# Mutating a helical minibinder against a Brevibacillus SCP2 protein

The starting design was a 70-residue minibinder that laid its second and third helices against a mostly helical patch of its target, an SCP2 sterol-binding domain-containing protein from Brevibacillus. Nobody measured binding here: all structures and outcomes were computed predictions.

Target sequence: MSEVEIALSKFIANTNSKPCEIAGFNAVYHITLQGKEVGEYEVIFANDRASYQRGFTLDAGCIVELSEADLLKWLNGQLNPAASIITGKLKIQGDMLFSIKLQTLLHTFQI

Starting binder: SAEELKEELIRLIRRLLELLEDDEEAEIEKQFFEDMLEAAEEEDEDEERYKEAIKFVKKALEYYEREKSQ

The predicted pose of the binder on its target:
């Protein structure tokens, strides 16, 4: 497993340990990693659980683009996502509810 | 101008923080936008970056204003 996949798996496990934080939350996120030949991850919240997979199979309500290094920092609680939006290192498009919830979950369940 | 857009961005973020001031359930969101205000005040960016950040903050304002009216 890549370093990103290990980190995502830990974030997913942390989130599923407290399913009340995602109860009734249904969303699909597409994450595209810059600086790699191909880096596409789909994060899914459904049925009171979180999961992820490689590639894009569902329509996403929110699309996220950043470098692999910055995703690892974000998952580890070491990224300033607000500053990264200002500087363009983090691009988020889609429904604002999903954008806000993602940031909240990443903050709460950082690995 | 980039300077005018920077001032607009800062003004919008401050308005958003006012909307969140009394929301006890939005502590993480408040910190996020406080961090954004600090970054906006400290960074010098081009017009494209400020336009994109303004778009993001305007969408956040619309969301919280709608949530407050419900």
């Amino acid at each position: 497993m890549s370093e990103v996949e290990i980190a995502l798996s830990k974030f997913i496990a942390n989130t599923n340990s407290k399913p009340c934080e995602i109860a009734g939350f249904n969303a699909v996120y597409h994450i595209t990693l810059q600086g790699k030949e191909v880096g596409e991850y789909e994060v899914i919240f459904a049925n009171d659980r979180a999961s992820y997979q490689r590639g894009f199979t569902l329509d996403a309500g929110c699309i996220v683009e950043l470098s692999e290094a910055d995703l690892l920092k974000w998952l580890n609680g070491q990224l300033n996502p607000a500053a990264s939006i200002i500087t363009g290192k983090l691009k988020i498009q889609g429904d604002m509810l999903f954008s806000i919830k993602l940031q909240t979950l990443l903050h709460t369940f950082q690995i | 101008s980039a300077e005018e857009l920077k001032e607009e961005l800062i003004r919008l973020i401050r308005r958003l923080l006012e909307l969140l001031e009394d929301d006890e359930e939005a502590e993480i969101e408040k910190q996020f936008f406080e961090d954004m205000l600090e970054a906006a005040e400290e960074e010098d960016e081009d017009e494209e970056r400020y336009k994109e950040a303004i778009k993001f903050v305007k969408k956040a304002l619309e969301y919280y204003e709608r949530e407050k009216s419900q």

Along the binder's helix 2, I28 and E29 met the target around I100, T104 and H107, while F32, M36 and A39 lay along target P81 to I86. Binder residues E43, E45 and R49 gathered around target T87, and F56, A60, Y63 and Y64 on helix 3 faced the target's M96 to I100 stretch.

Each design was compared with the parent sequence, meaning the best one found up to that point. Residues numbered 80 and above belong to the target, and the rest to the binder.

## 1. F32S, D35N and Y63L

On helix 2, F32 rested against target P81, A82, I85 and Q103, and D35 grazed N80 and A82. On helix 3, Y63 covered M96, L97 and I100. Replacing all three was predicted to destabilize the complex severely, and the binder could not be placed reliably. Losing two aromatic rings was the likely cause, though the effects could not be separated.

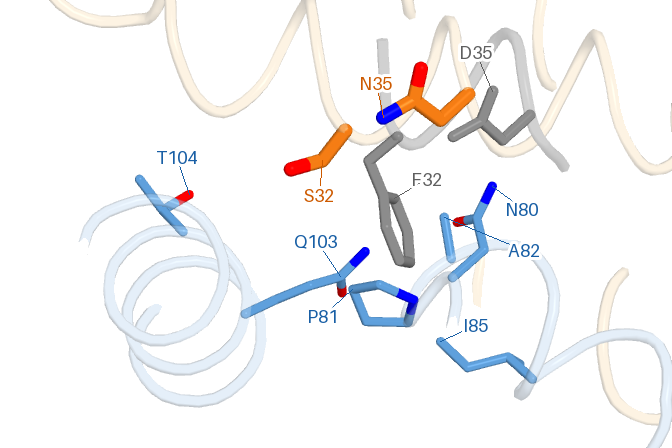
F32S and D35N near target N80, P81, A82, I85 and Q103, with old side chains in gray, new ones in orange and target residues in blue. Here and below, any dashes link polar atoms that lie close in one sampled model; a bond that most other predictions lack is treated as absent in the text.

## 2. F56L

The F56 ring on helix 3 sat against target I85 and M96. Leucine there was predicted to destabilize the complex. It kept M96 and reached I92 but lost I85, and binder I28 and F32 also shed contacts. Leucine is hydrophobic too, so the size and flat shape of the ring probably mattered.

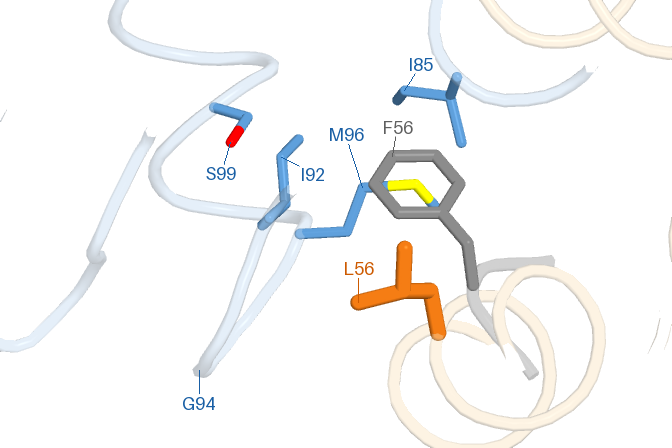
F56L beside target I85, I92 and M96.

## 3. M36Q

M36, in helix 2, nestled among target A82, I85 and I86. With glutamine in its place, predicted stability fell sharply and no dependable binding mode emerged. The two side chains are similar in length, which suggests that this nonpolar patch was a poor home for an amide needing hydrogen-bond partners.

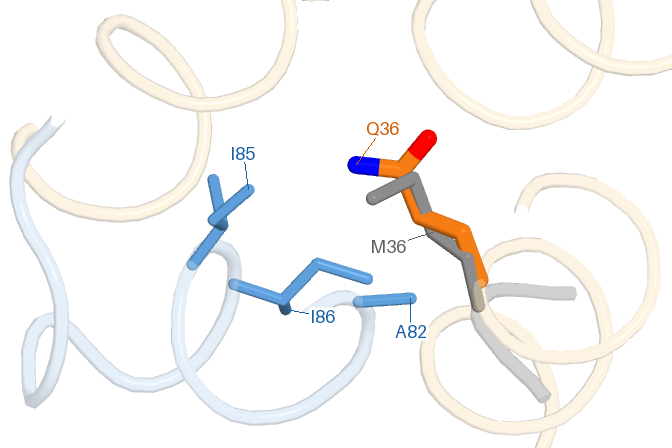
M36Q with target A82, I85 and I86.

## 4. F32D, E45A and Y64M

This design changed F32 at the target's P81, A82, I85 and Q103 patch, the loop residue E45 beside T87, and Y64 of helix 3 on I100. Together the mutations were predicted to destabilize the complex greatly.

The binder shifted, and D32 hydrogen-bonded to target Q103 and H107, with a backbone hydrogen bond to N80 as well. A45 only brushed I86, and M64 had no lasting contact. The new polar bonds apparently could not replace the lost nonpolar packing.

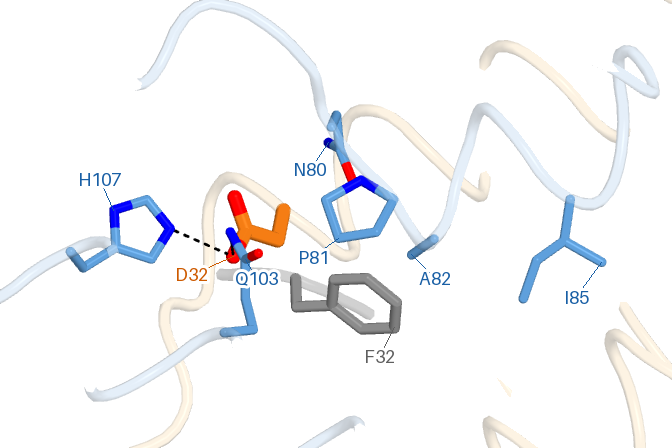
F32D among target N80, P81, A82, I85, Q103 and H107.

## 5. L9A, R49L and A60Q

L9 on helix 1 just reached target I86, while on helix 3, R49 lay against T87 and G88 and A60 against M96. The prediction was a much less stable complex. A9 fell out of steady contact, L49 kept only T87, and Q60 stayed on M96. Binder Y63 lost M96 and I100, perhaps because the larger glutamine crowded it, but any of the mutations could have contributed.

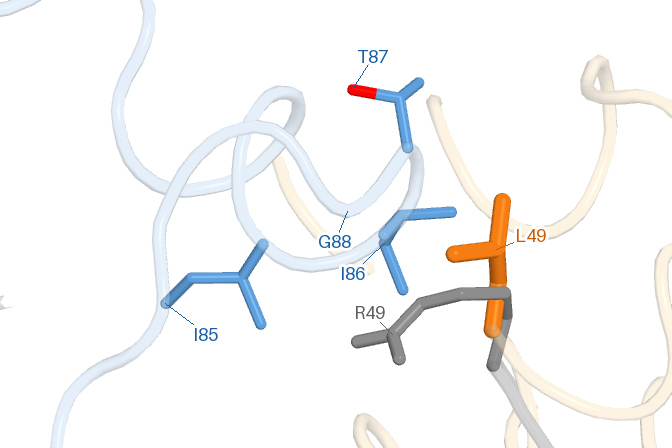
R49L next to target I86, T87 and G88.

## 6. M36I

Isoleucine replaced the methionine that contacted target A82, I85 and I86. This was predicted to destabilize the complex strongly. I36 held A82 and I86 but missed I85, and elsewhere binder I28 lost H107 and Y63 lost I100. Hydrophobicity alone seemed insufficient, since a shorter, branched side chain lacks methionine's reach and flexibility.

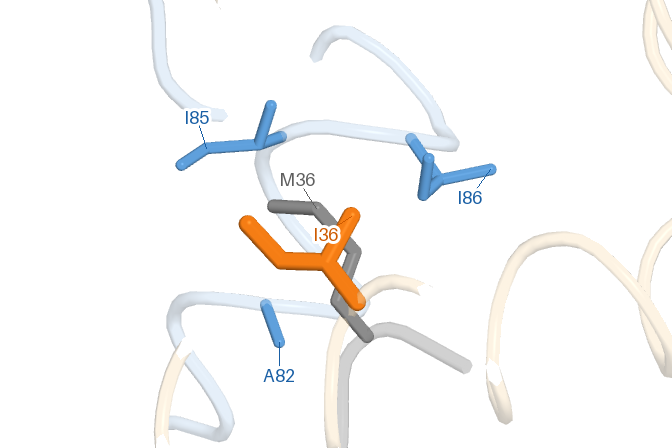
M36I facing target A82, I85 and I86.

## 7. A39D, E45P and Y64M

In the parent sequence, A39 on helix 2 touched target A83, E45 touched T87 and Y64 touched I100. A large destabilization was predicted for the triple mutant, whose position on the target was left uncertain. A charge against A83 or a proline constraining the loop could have been responsible, but there were no trustworthy contacts to check.

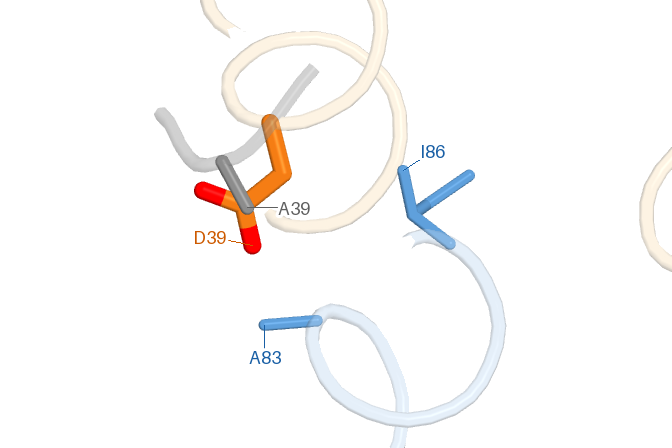
A39D near target A83 and I86.

## 8. M36E

Here glutamate took over methionine's place against target A82, I85 and I86. The complex was predicted to be far less stable, with no convincing docked arrangement. Burying a carboxylate among nonpolar groups strips away its water without compensation, a plausible explanation that agrees with the glutamine result.

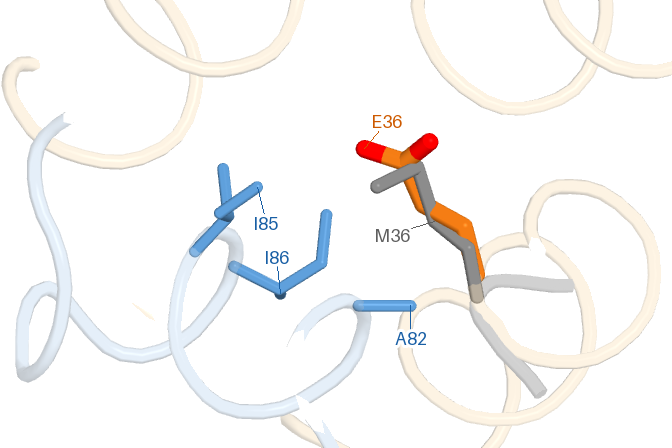
M36E alongside target A82, I85 and I86.

## 9. K59Y

K59 on helix 3 made only glancing contact with target G94 and M96. Tyrosine was predicted to destabilize the complex markedly. Its ring settled onto M96, but binder Y63 and Y64 both came off I100. The added bulk may have bought one local contact at the expense of the fit farther along the helix.

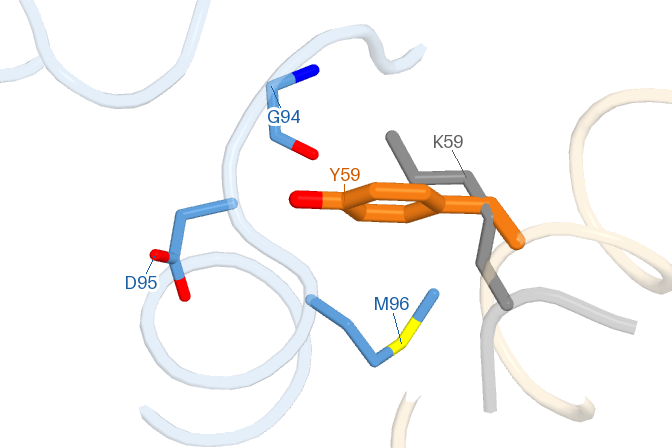
K59Y by target G94, D95 and M96.

## 10. F32M

This time F32, which spanned target P81, A82, I85 and Q103, was changed alone. Predicted stability dropped steeply. Methionine retained only Q103, suggesting that a flexible chain could not cover the nonpolar surface the way a broad ring did.

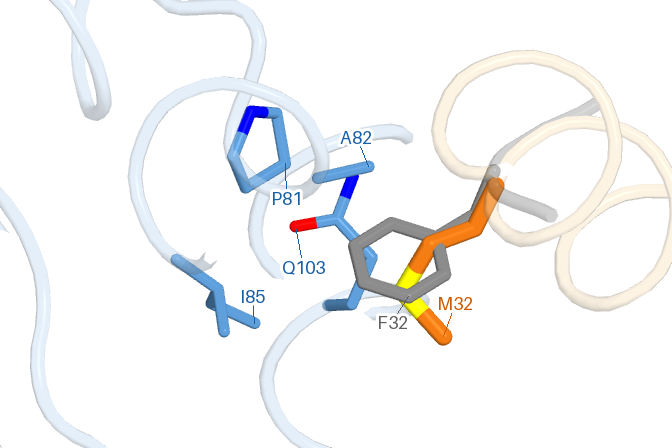
F32M with target P81, A82, I85 and Q103.

## 11. I28S, A39I and Y63K

I28 had leaned on target T104 and H107, A39 on A83, and Y63 on M96, L97 and I100. The combination was predicted to destabilize the complex heavily. S28 hydrogen-bonded to T104 and I39 added I86, but K63 kept only L97. Reduced packing at positions 28 and 63 probably outweighed those gains.

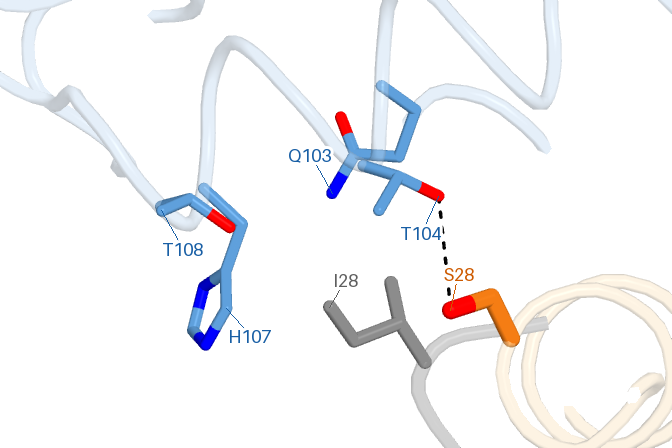
I28S near target T104 and H107.

## 12. F56Y

This mutation added a hydroxyl to the ring lying against target I85 and M96. It was predicted to stabilize the complex, and the design became the parent sequence.

Y56 kept both contacts and formed a hydrogen bond to target S99, while binder A39 picked up I86. Unlike leucine, tyrosine preserved the aromatic shape, so the benefit likely came from reaching a polar partner without giving up any packing.

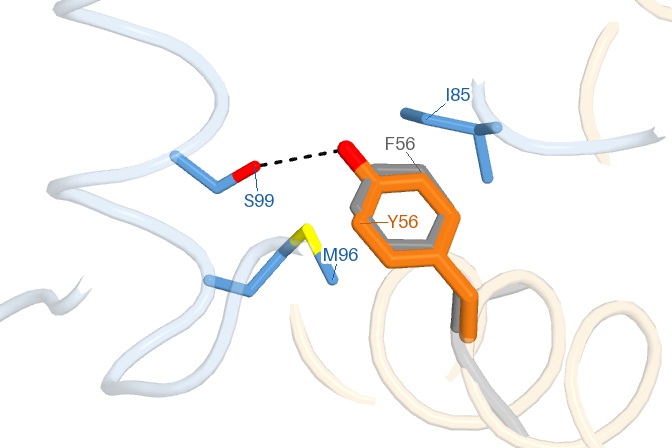
F56Y beside target I85, M96 and S99.

## 13. Y64F

Phenylalanine removed the hydroxyl from Y64, which rested on target I100. Predicted stability was essentially unchanged, and the mutation was not kept. F64 still met I100, implying that the ring supplied that contact. Elsewhere, binder K59 gained M96 and F32 lost I85.

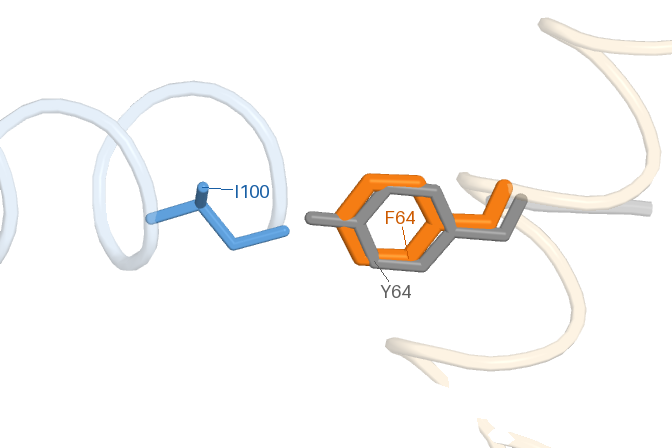
Y64F against target I100.

## 14. D35N, E45V and A53N

All three positions touched the target only lightly in the parent sequence: D35 at N80 and A82, E45 at I86 and T87, and A53, on helix 3, at I86. The set was predicted to stabilize the complex and was carried forward with F56Y.

N35 and V45 remained peripheral. N53 pressed against target I86 and hydrogen-bonded to its backbone, while binder R49 traded its hydrogen bonds to the I85 and I86 backbone for packing against I86. An amide suits the exposed backbone near a helix end, making N53 a plausible contributor, although it was never tested alone.

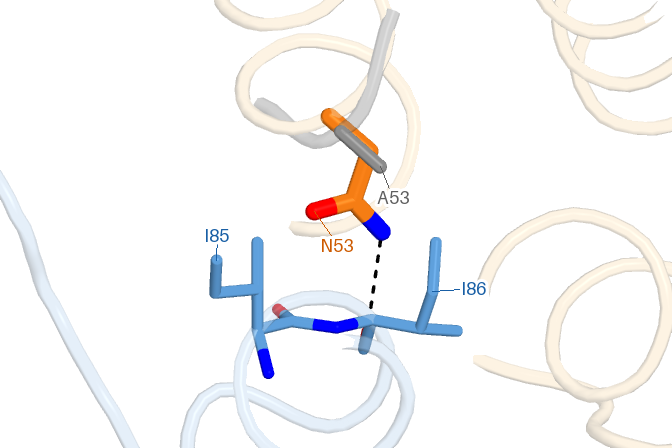
A53N next to target I85 and I86.

## 15. A40T

A40 on helix 2 skimmed target I86. Threonine was predicted neither to stabilize nor to destabilize the complex appreciably, so alanine stayed. T40 made the same faint contact, suggesting room for a slightly larger side chain but little to gain from it.

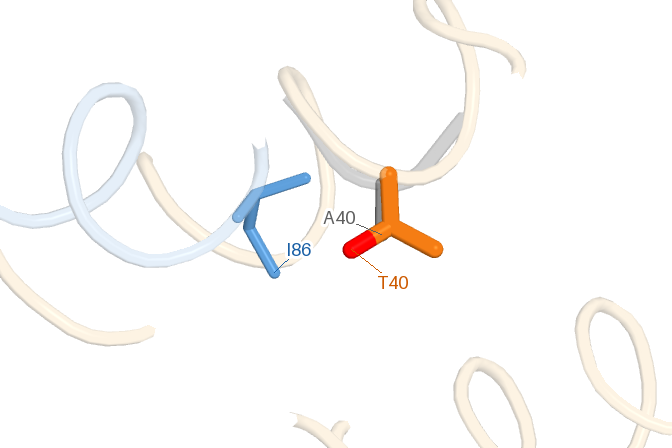
A40T near target I86.

## 16. I28H, E29Y and Y63M

I28 contacted target T104 and H107, E29 lay on I100 and hydrogen-bonded to T104, and Y63 covered M96, L97 and I100. These mutations brought a large predicted loss of stability. H28 only grazed T104, Y29 met L97 and I100 without the hydrogen bond, and both M63 and Y64 lost I100. The new ring apparently did not offset the poorer fit around it.

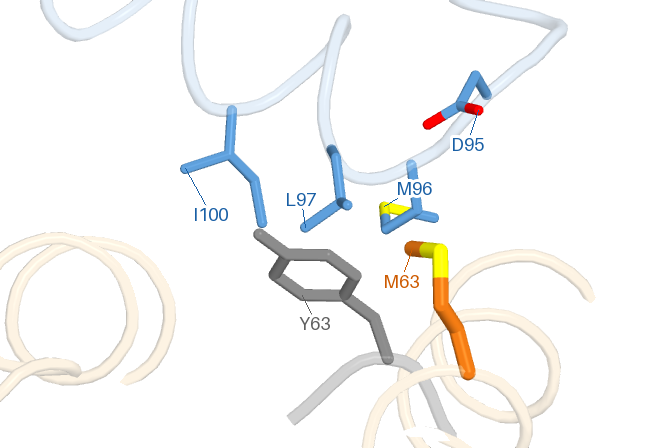
Y63M with target M96, L97 and I100.

## 17. N35D

This design restored the original aspartate at N35, on the fringe of target N80 and A82. The complex was predicted to be about as stable as before, and the parent sequence kept N35. D35 made the same light contacts, though binder E29 lost its bond to T104. The gain in design 14 therefore probably came from A53N, E45V or both.

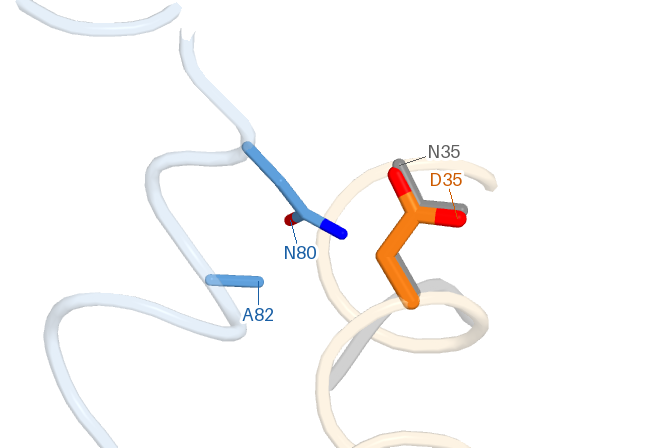
N35D by target N80 and A82.

## 18. I28V, R49N and A60G

Three side chains were shortened: I28 on target T104 and H107, R49 on I86, T87 and G88, and A60 on M96. The changes were predicted to destabilize the complex. V28 kept its partners, but N49 and G60 made only marginal contact, and binder E29 lost its hydrogen bond. Reduced reach and glycine's low helix propensity were both possible causes.

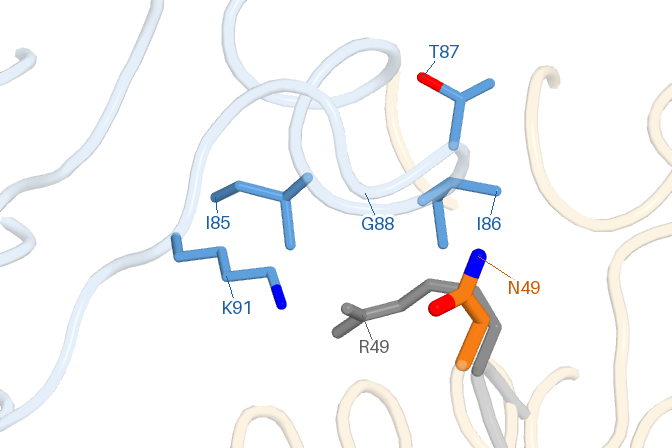
R49N near target I86, T87 and G88.

## 19. I28N, F32I and E43V

I28 sat on target T104 and H107, F32 on P81, A82, I85 and Q103, and the loop residue E43 on I86 and T87. A less stable complex was predicted for this design.

N28 kept only T104, V43 just brushed T87, and I32 met I100 and Q103. Binder Y56 gained a hydrogen bond to Q103, but Y63 and Y64 left I100. As with methionine, position 32 no longer covered P81, A82 and I85, which may explain part of the loss.

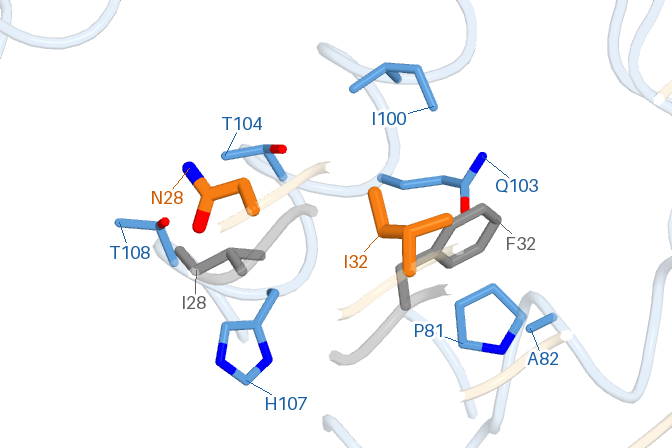
F32I and I28N among target P81, A82, I100, Q103, T104 and H107.

## The resulting binder and what the target favors

The best sequence was design 14, carrying D35N, E45V, A53N and F56Y. It had a confidently modelled interface and was predicted to form a more stable complex than the starting design.

Final binder: SAEELKEELIRLIRRLLELLEDDEEAEIEKQFFENMLEAAEEEDVDEERYKENIKYVKKALEYYEREKSQ

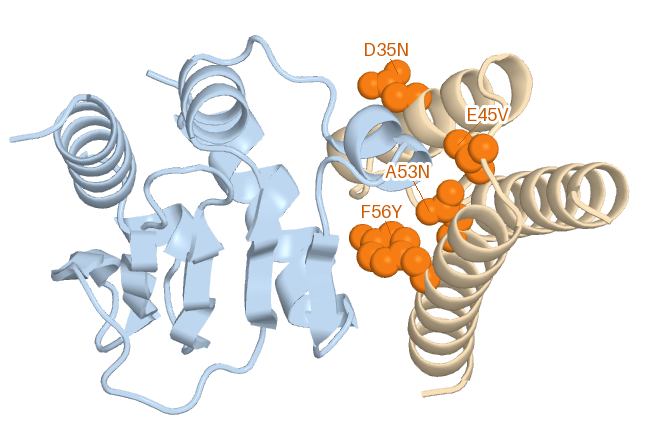
The whole final complex, with the target in pale blue, the binder in pale orange and the side chains that differ from the start as orange spheres.

The predictions favored a closely fitted hydrophobic center: phenylalanine at binder position 32 over target P81, A82 and I85, methionine at 36 reaching A82, I85 and I86, and an aromatic ring at 56 against I85 and M96. Tyrosine did best at 56, where it also bonded to S99. Asparagine at 53, bonding to the I86 backbone, fitted the same pattern of adding polar contacts while preserving packing, though its effect was not separated from E45V.

Around that center, the favored designs kept I28 on target T104 and H107, a long R49 by T87 and G88, a small A60 on M96, and rings at 63 and 64 over I100. That evidence came mostly from combined mutations and was less certain. Conservative swaps at 35, 40 and 64 made little difference.

The predictions argued against polar or beta-branched replacements for M36, nonaromatic residues at 32 or 56, and a bulky ring at 59. New contacts generally did not help when they came at the cost of existing packing against the target's I85 or I100.